Substitutions in a minibinder against a molybdopterin synthase subunit

The target is the bacterial molybdopterin synthase sulfur carrier subunit.

Target sequence: MRMAYPHRKRFVSWVWMNSSLWMEANIKLQIKYLAALRDRTGRRQEEVSFPQGTTLQDVAEWLNGQYDLSLPNPQVMATLNGSGWNQFSLKLATEIREGDIICLFPPIAGG

Starting binder sequence: QRETLNLDADEGEIPSAGAVRDLAEDNPNSIIVLTIKPLSRKKAERLFRHYERELPKYSVTLERVKELPKGLFVWRLTIVPKQ

Predicted starting complex, target first:
């Protein structure tokens, strides 16, 4: 997607020259699949590296690409460090951080 | 020493007993603490009995944490491996 850099032409050029030393700062995220989600994904858990600045939306898109999981989904509860994704003020725009843990599980049936 | 795995849930986000079991088995040195709000006492007691039945290798405790309007409460369920 095209990011607008309308007023930083000289600065951007200088930053690009120095940022050839830039290393992608990756964060490691643990994703745990519980109950029926283990059968659906074929995994108990996995560690995935994402670029710094990755959001829950980006993680949802990654999960969709990997396992055809659609989130948000009332049949699949997703947490970040124990809290449901929609409990965060930024919702899906919430950024993940190094060592974060995401759990996916079905909620209790019939209440 | 022992780690606590905290889950915060409203009624639609309560994990199935199978999910709790999988989480507990994957983290045998951890206590699982589930905080649920809002929930009626009747529903909390039903959930507690359900977890007790479905998690026989674990001690489950139910604690009322806070009163909310309309006969609802904040509840804490603690799941600990039996000795």
């Amino acid at each position: 997607m095209r990011m607008a850099y309308p007023h930083r032409k000289r600065f951007v050029s200088w930053v690009w020259m120095n940022s050839s030393l830039w290393m992608e700062a990756n964060i490691k995220l643990q994703i745990k699949y519980l109950a029926a989600l283990r059968d659906r994904t074929g995994r108990r858990q996995e560690e995935v590296s994402f670029p710094q600045g990755t959001t829950l939306q980006d993680v949802a898109e990654w999960l969709n690409g990997q396992y055809d999981l659609s989130l948000p989904n009332p049949q699949v509860m997703a947490t970040l460090n124990g809290s449901g994704w929609n409990q965060f003020s930024l919702k899906l725009a919430t950024e993940i951080r190094e060592g974060d843990i995401i759990c996916l599980f079905p909620p209790i049936a019939g209440g | 020493q022992r780690e606590t795995l905290n889950l915060d849930a409203d009624e639609g986000e309560i994990p199935s007993a199978g999910a709790v079991r999988d989480l507990a088995e994957d983290n045998p040195n951890s206590i699982i603490v589930l905080t649920i709000k809002p929930l009626s006492r009747k529903k909390a007691e039903r959930l507690f009995r359900h977890y007790e039945r479905e998690l026989p290798k674990y001690s489950v405790t139910l604690e009322r944490v806070k009163e909310l309007p309309k006969g609802l409460f904040v509840w804490r369920l603690t799941i600990v491996p039996k000795q």

Every structure and outcome here is a computational prediction, and none comes from an assay.

1. Q: Is changing Leu7 to Gln, in the binder's first strand, predicted to help or hurt? A: It hurts badly, so the starting design remains the incumbent, the best so far. Leu7 rests against target Gly82, whereas the Gln7 candidate cannot be placed reliably on the target. A polar amide may be a poor substitute for hydrophobic packing here.

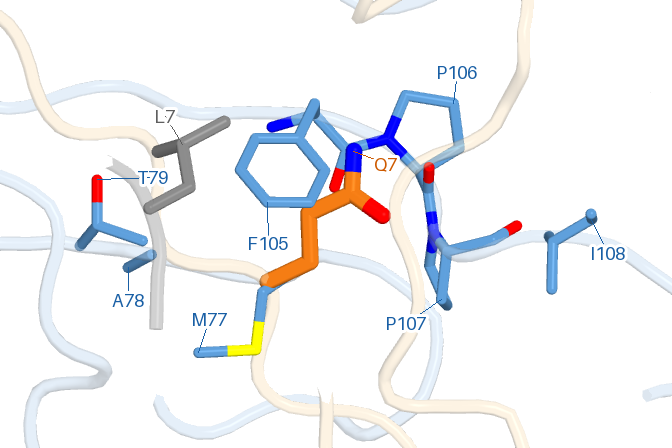
Leu7 to Gln, overlaid on the earlier pose near target Met77, Thr79 and Phe105, with the old side chain gray, the new one orange and target residues blue. Only one of the repeated predictions is pictured each time, with dashes for its possible hydrogen bonds; the description keeps to bonds found in a majority of the models.

2. Q: Would Leu7 to Ile, together with Asp22 to Glu in the first helix, disrupt predicted binding? A: Yes, severely. In the incumbent, Leu7 meets target Gly82, while Asp22 lies against target Leu34, hydrogen-bonds to the backbone of target Ala35 and forms a salt bridge with target Arg38. The candidate has no dependable bound structure. Either the altered branching or the longer acid could be responsible.

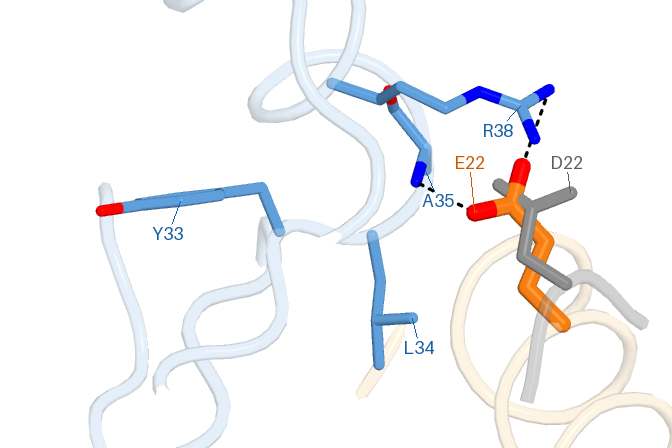
Asp22 to Glu beside target Tyr33, Leu34, Ala35 and Arg38.

3. Q: Classify the effect of Asp26 to Ser, in the first helix, on predicted affinity: enhancing, neutral or detrimental? A: Strongly detrimental. Asp26 forms salt bridges with target Arg38 and Arg44, and with serine the binder's placement becomes uncertain. A short, neutral hydroxyl probably cannot replace a negative charge beside these arginines.

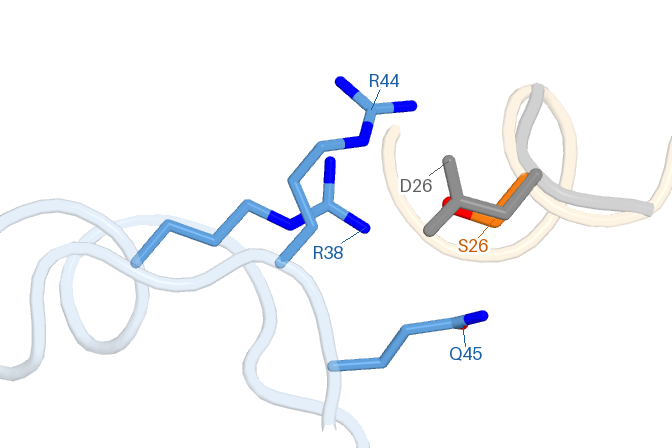
Asp26 to Ser, overlaid on the earlier pose near target Arg38, Arg44 and Gln45.

4. Q: Does Ser16 to Pro, in the loop before the first helix, help or hurt modelled binding? A: Neither, and the incumbent stays. Ser16 shares a backbone hydrogen bond with target Pro106. Proline, lacking an amide hydrogen, instead presses against target Pro106 and Ile108. That packing may offset the missing bond and the lost contacts of Asp22 with target Leu34 and Asn27 with target Lys32.

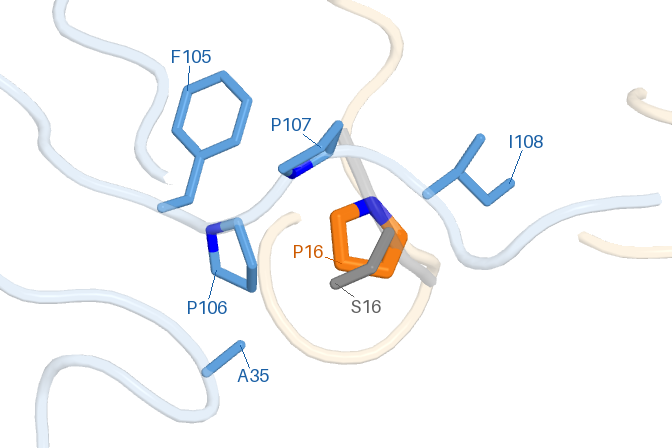
Ser16 to Pro near target Pro106, Pro107 and Ile108.

5. Q: Would the loop substitutions Pro15 to Leu and Ser16 to Ile be expected to disrupt binding? A: Yes, greatly. The incumbent sets Pro15 against target Phe105 and bonds Ser16 to the backbone of target Pro106, but no convincing complex emerges for the candidate. The bulkier pair may distort the loop, though this comparison cannot divide the blame.

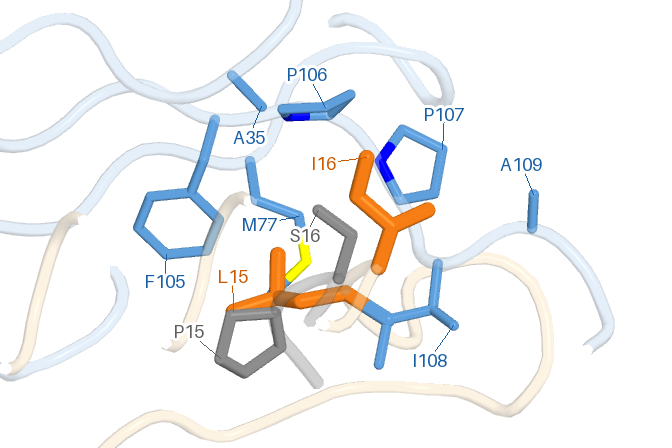
Pro15 to Leu and Ser16 to Ile near target Phe105, Pro106 and Ile108.

6. Q: Are Phe48 to Tyr and His50 to Leu, together in the second helix, enhancing, neutral or detrimental to computed affinity? A: Neutral, and neither is kept. Position 48 has no lasting target contact with either ring, and position 50 only grazes target Ile108 before and after. Asn27 loses its hydrogen bond to target Lys32 at little apparent cost.

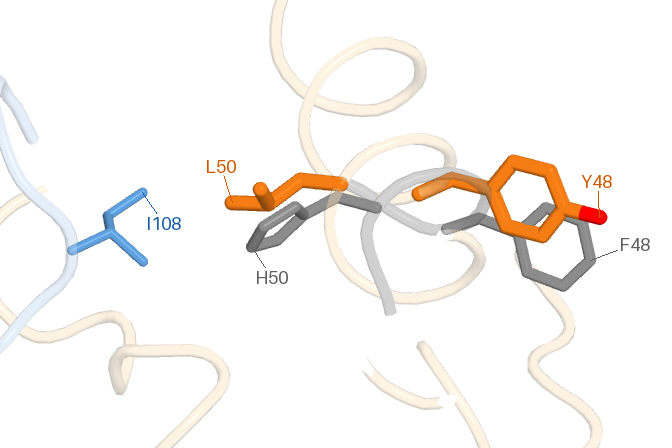
Phe48 to Tyr and His50 to Leu, shown with target Ile108.

7. Q: Does Asp22 to Leu help or hurt predicted binding? A: It hurts heavily. Asp22 engages the target's Arg38 side chain and Ala35 backbone, while the leucine version finds no reliable seat. Leucine has a similar branched shape but offers neither charge nor side-chain hydrogen bonding, which suggests that the polar interactions matter here.

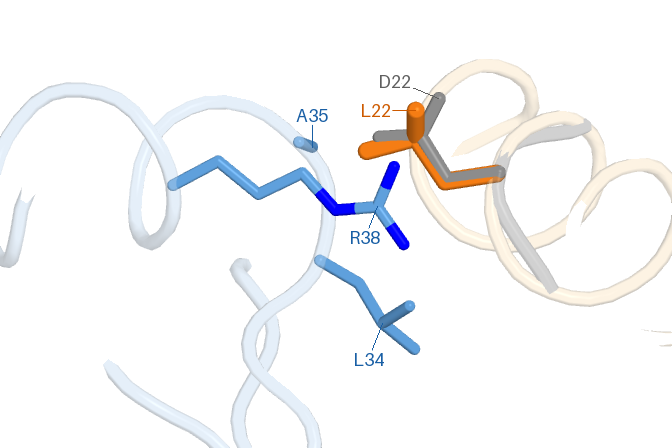
Asp22 to Leu, overlaid on the earlier pose near target Leu34, Ala35 and Arg38.

8. Q: Would Asp26 to Glu disrupt modelled binding? A: Yes, it is predicted to weaken. Glu26 keeps the salt bridges with target Arg38 and Arg44. The bond from Asn27 to target Lys32 disappears, but candidates 4 and 6 tolerate that, so the contacts do not explain the decline. The longer, more flexible acid may cost more to hold in place.

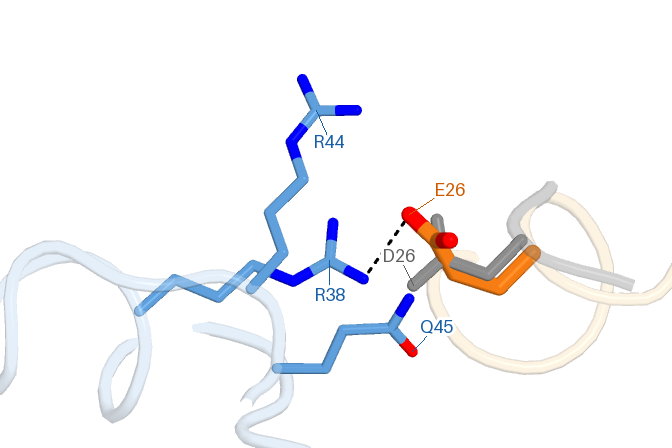
Asp26 to Glu beside target Arg38, Arg44 and Gln45.

9. Q: How should the loop substitution Gly12 to Leu be classed for predicted affinity: enhancing, neutral or detrimental? A: Neutral, so Gly12 stays. Both residues merely brush target Pro107. There seems to be room for a side chain here, but little for leucine to bury itself against.

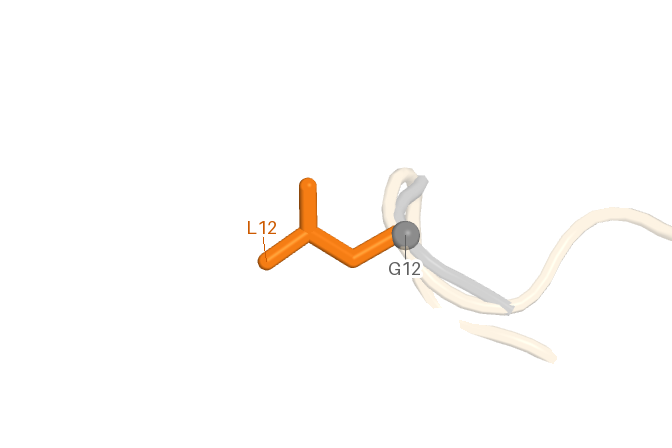
Gly12 to Leu, with no target residue near enough to show.

10. Q: Is Ser16 to Asn expected to help or hurt binding? A: It helps, and this candidate becomes the incumbent. Asn16 preserves the backbone hydrogen bond with target Pro106 and adds packing against the same residue, although Asn27 lets go of target Lys32. The gain plausibly comes from having both bond and packing, where proline trades one for the other.

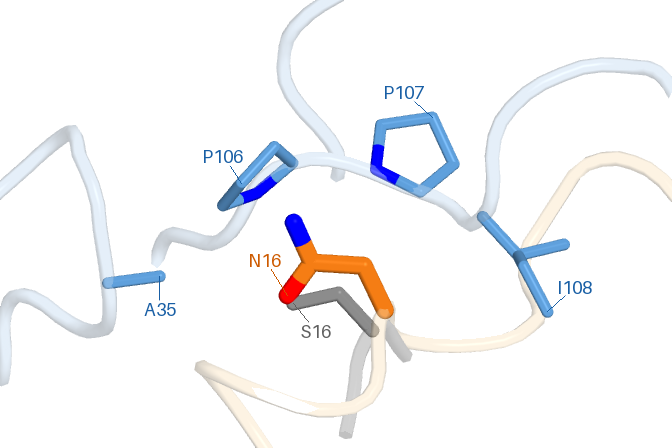
Ser16 to Asn near target Ala35, Pro106, Pro107 and Ile108.

11. Q: Would Glu3 to Val in the first strand, with Glu11 to Ser in the loop, disrupt predicted binding? A: No, they enhance it, and both join Asn16 in the incumbent. Neither position holds a steady target contact before or after, yet the strand's contacts shift. Asn6 takes over from Asp8 in backbone pairing with target Gly82 and bonds to target Ser83, while Leu5 settles against target Gly82. Asp8 also gives up its hydrogen bond to target Gln87. The benefit looks indirect and cannot be assigned to either substitution alone.

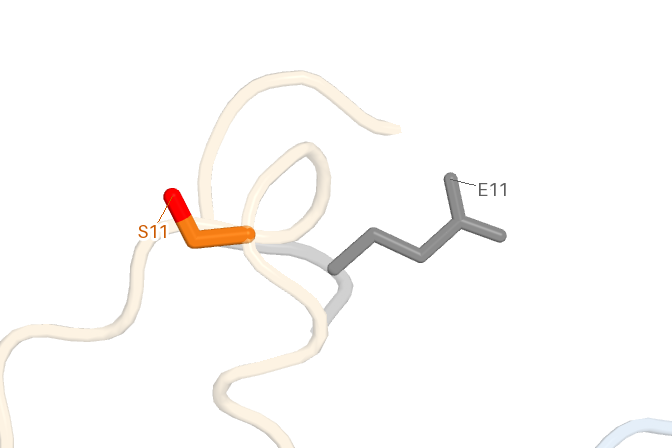
Glu11 to Ser, with the old binder overlaid on the new pose and no target residue near enough to show.

12. Q: Classify Asp8 to His, in the first strand, plus Asn16 to Lys: enhancing, neutral or detrimental to computed affinity? A: Sharply detrimental. Asp8 lies against target Gln87 and Asn16 holds target Pro106, but the candidate yields no trustworthy arrangement. Both changes make the binder less negative, which may suit this arginine-bearing site poorly; their separate effects are unknown.

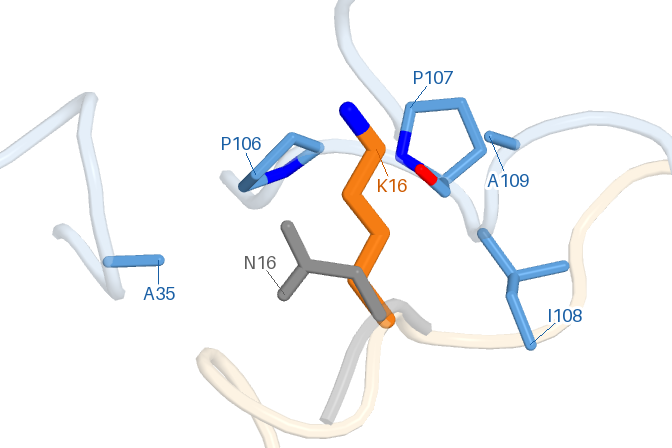
Asn16 to Lys, overlaid on the earlier pose near target Pro106, Pro107 and Ile108.

13. Q: Does Asp26 to Gln help or hurt modelled binding? A: It hurts greatly. The salt bridges with target Arg38 and Arg44 give way to glancing contacts around target Leu34 and Arg44. The binder shifts, and Leu5 and Asn6 lose their hold on target Gly82 and Ser83. Since the similarly sized glutamate keeps the bridges, the missing charge is the likely cause.

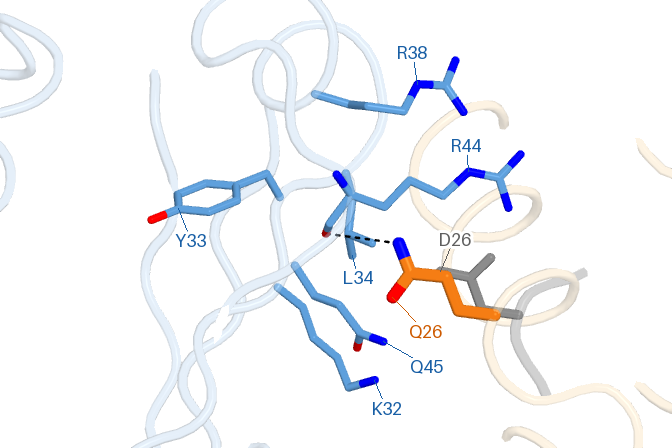
Asp26 to Gln near target Lys32, Leu34, Arg38 and Arg44.

14. Q: Would Pro15 to Leu on its own disrupt predicted binding? A: Yes, it weakens it. Leu15 still meets target Phe105, and Ser11 gains a hydrogen bond to target Asn86, but Asn16 stops packing against target Pro106. Proline's rigid ring may therefore serve to position its neighbour as well as to touch the target.

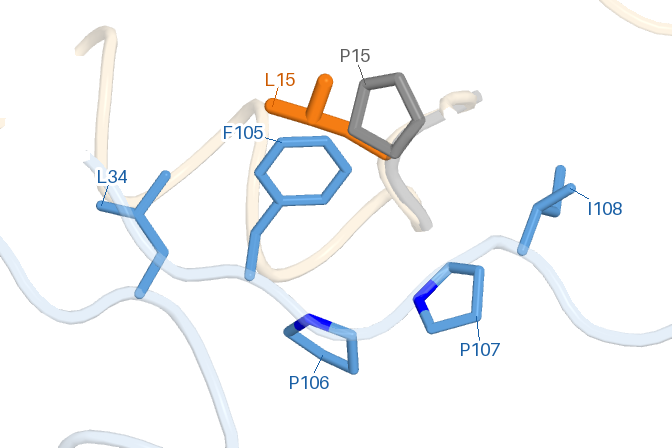
Pro15 to Leu near target Leu34, Phe105 and Pro106.

15. Q: Is the expected effect of the loop pair Gly12 to Glu and Glu13 to Thr enhancing, neutral or detrimental? A: Very detrimental. Position 12 stays marginal, skimming target Pro107. Thr13 retains the contact with target Met77 but lacks glutamate's hydrogen bond to target Gln87, perhaps for want of reach. Pairing with target Gly82 and Ser83 reverts from Asn6 to Asp8, and Leu5 loses its packing. Neither substitution is tested alone.

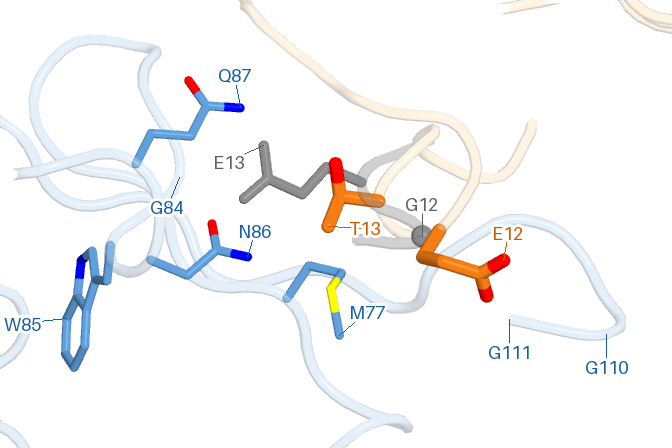
Gly12 to Glu and Glu13 to Thr near target Met77, Asn86 and Gln87.

16. Q: Do Leu5 to Trp, in the first strand, and Gly12 to Phe help or hurt computed binding? A: Neither, so the incumbent stands. Trp5 extends beyond target Gly82 to target Leu34, Cys103 and Phe105, and Phe12 reaches target Gly84, Asn86 and Gln87. Other contacts form along the strand, but hydrogen bonds from Asn6 to target Ser83 and Glu13 to target Gln87 vanish. Gains and losses may simply cancel.

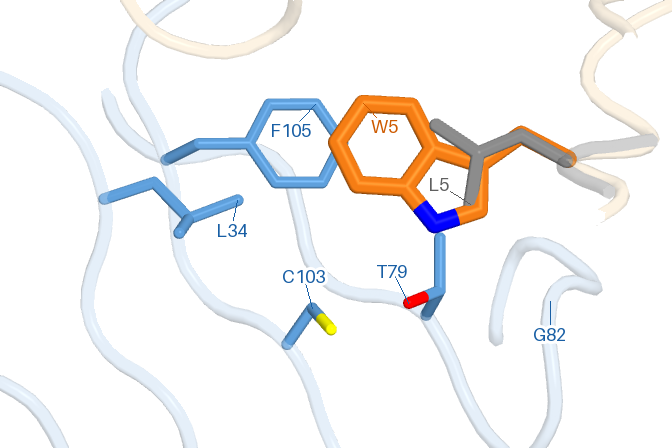
Leu5 to Trp near target Leu34, Gly82, Cys103 and Phe105.

17. Q: Would Leu7 to Tyr with Asn16 to Met disrupt modelled binding? A: Yes, severely. Leu7 only skims target Gln87 in the incumbent, whereas Tyr7 leans on target Met77. Met16 keeps the backbone bond and spreads across target Pro106, Pro107 and Ile108. Asn6 loses its bond to target Ser83, but the contacts do not readily explain so large a drop or show which substitution causes it.

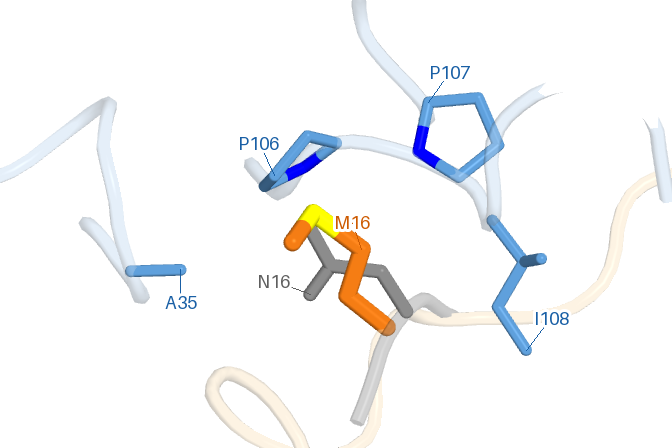
Asn16 to Met near target Ala35, Pro106, Pro107 and Ile108.

18. Q: Classify Leu5 to Phe combined with Asp22 to Glu for predicted affinity: enhancing, neutral or detrimental? A: Strongly detrimental. Phe5 adds packing with target Cys103 and Phe105, but Glu22 lacks the salt bridge to target Arg38 and scarcely reaches target Ala35. The binder moves, gaining contacts near its N-terminus while losing others with target Ser83 and Gln87. Glu22 also appears in candidate 2, which makes it suspect, though it is never isolated.

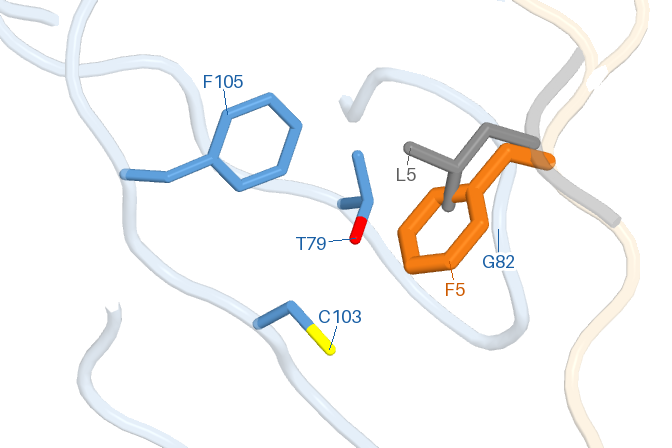
Leu5 to Phe near target Thr79, Gly82, Cys103 and Phe105.

19. Q: Is Leu5 to His predicted to help or hurt? A: It hurts badly. Leu5 sits against target Gly82, while His5 only grazes target Lys32. Asn6 loses its hydrogen bonds to target Gly82, Ser83 and Gln87, and Asp8 resumes the backbone pairing. The more polar ring seems unable to support the incumbent's strand alignment.

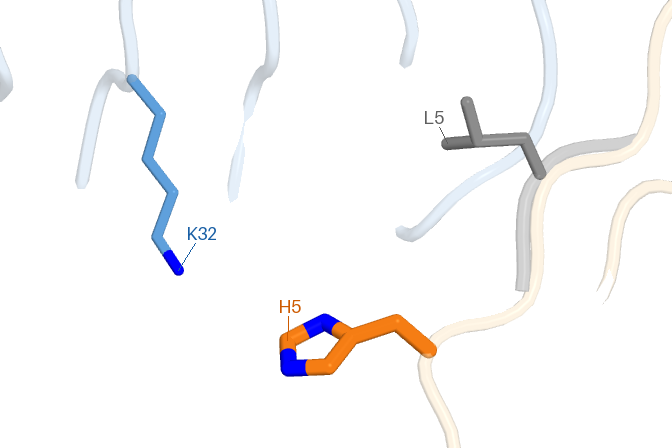
Leu5 to His near target Lys32, with the old binder overlaid on the new pose.

The best design overall is candidate 11, which carries Glu3 to Val, Glu11 to Ser and Ser16 to Asn. Its predicted binding is far better than the starting design's, and its interface is modelled with confidence.

Final binder sequence: QRVTLNLDADSGEIPNAGAVRDLAEDNPNSIIVLTIKPLSRKKAERLFRHYERELPKYSVTLERVKELPKGLFVWRLTIVPKQ

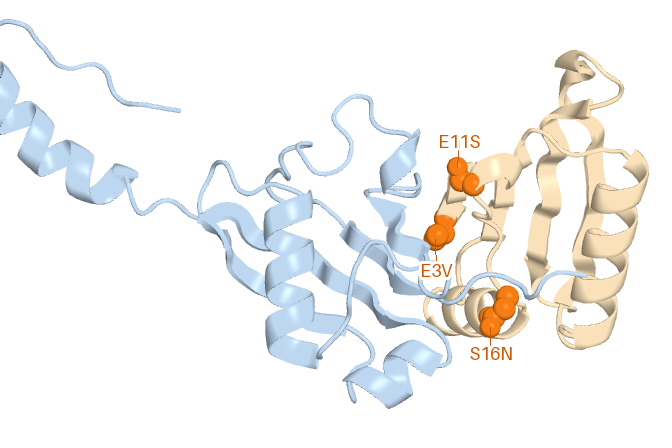
The final complex, with the target pale blue, the binder pale orange and side chains that differ from the start as orange spheres.

Against this target, the predictions favor short acids on the binder's first helix: Asp22 for the target's Arg38 and Ala35 backbone, and Asp26 for target Arg38 and Arg44. Nearby, the small Ala19 rests on target Leu34. In the loop, they favor Glu13 reaching target Met77 and Gln87, hydrophobic Ile14 packing and pairing backbones with target Ile108, rigid Pro15 on target Phe105, and compact, polar Asn16 on target Pro106. On the first strand, they favor hydrophobic Leu5 against target Gly82, with Asn6 bonded to target Gly82, Ser83 and Gln87. Asp8 against target Gln87 and His50 against target Ile108 complete the interface.

The predictions argue against neutralizing either helix acid, lengthening Asp26 and possibly Asp22, replacing Pro15 with leucine, or putting polar residues at binder positions 5 and 7. Extra bulk is no dependable route to better predicted affinity, particularly when it comes at the expense of existing hydrogen bonds or salt bridges.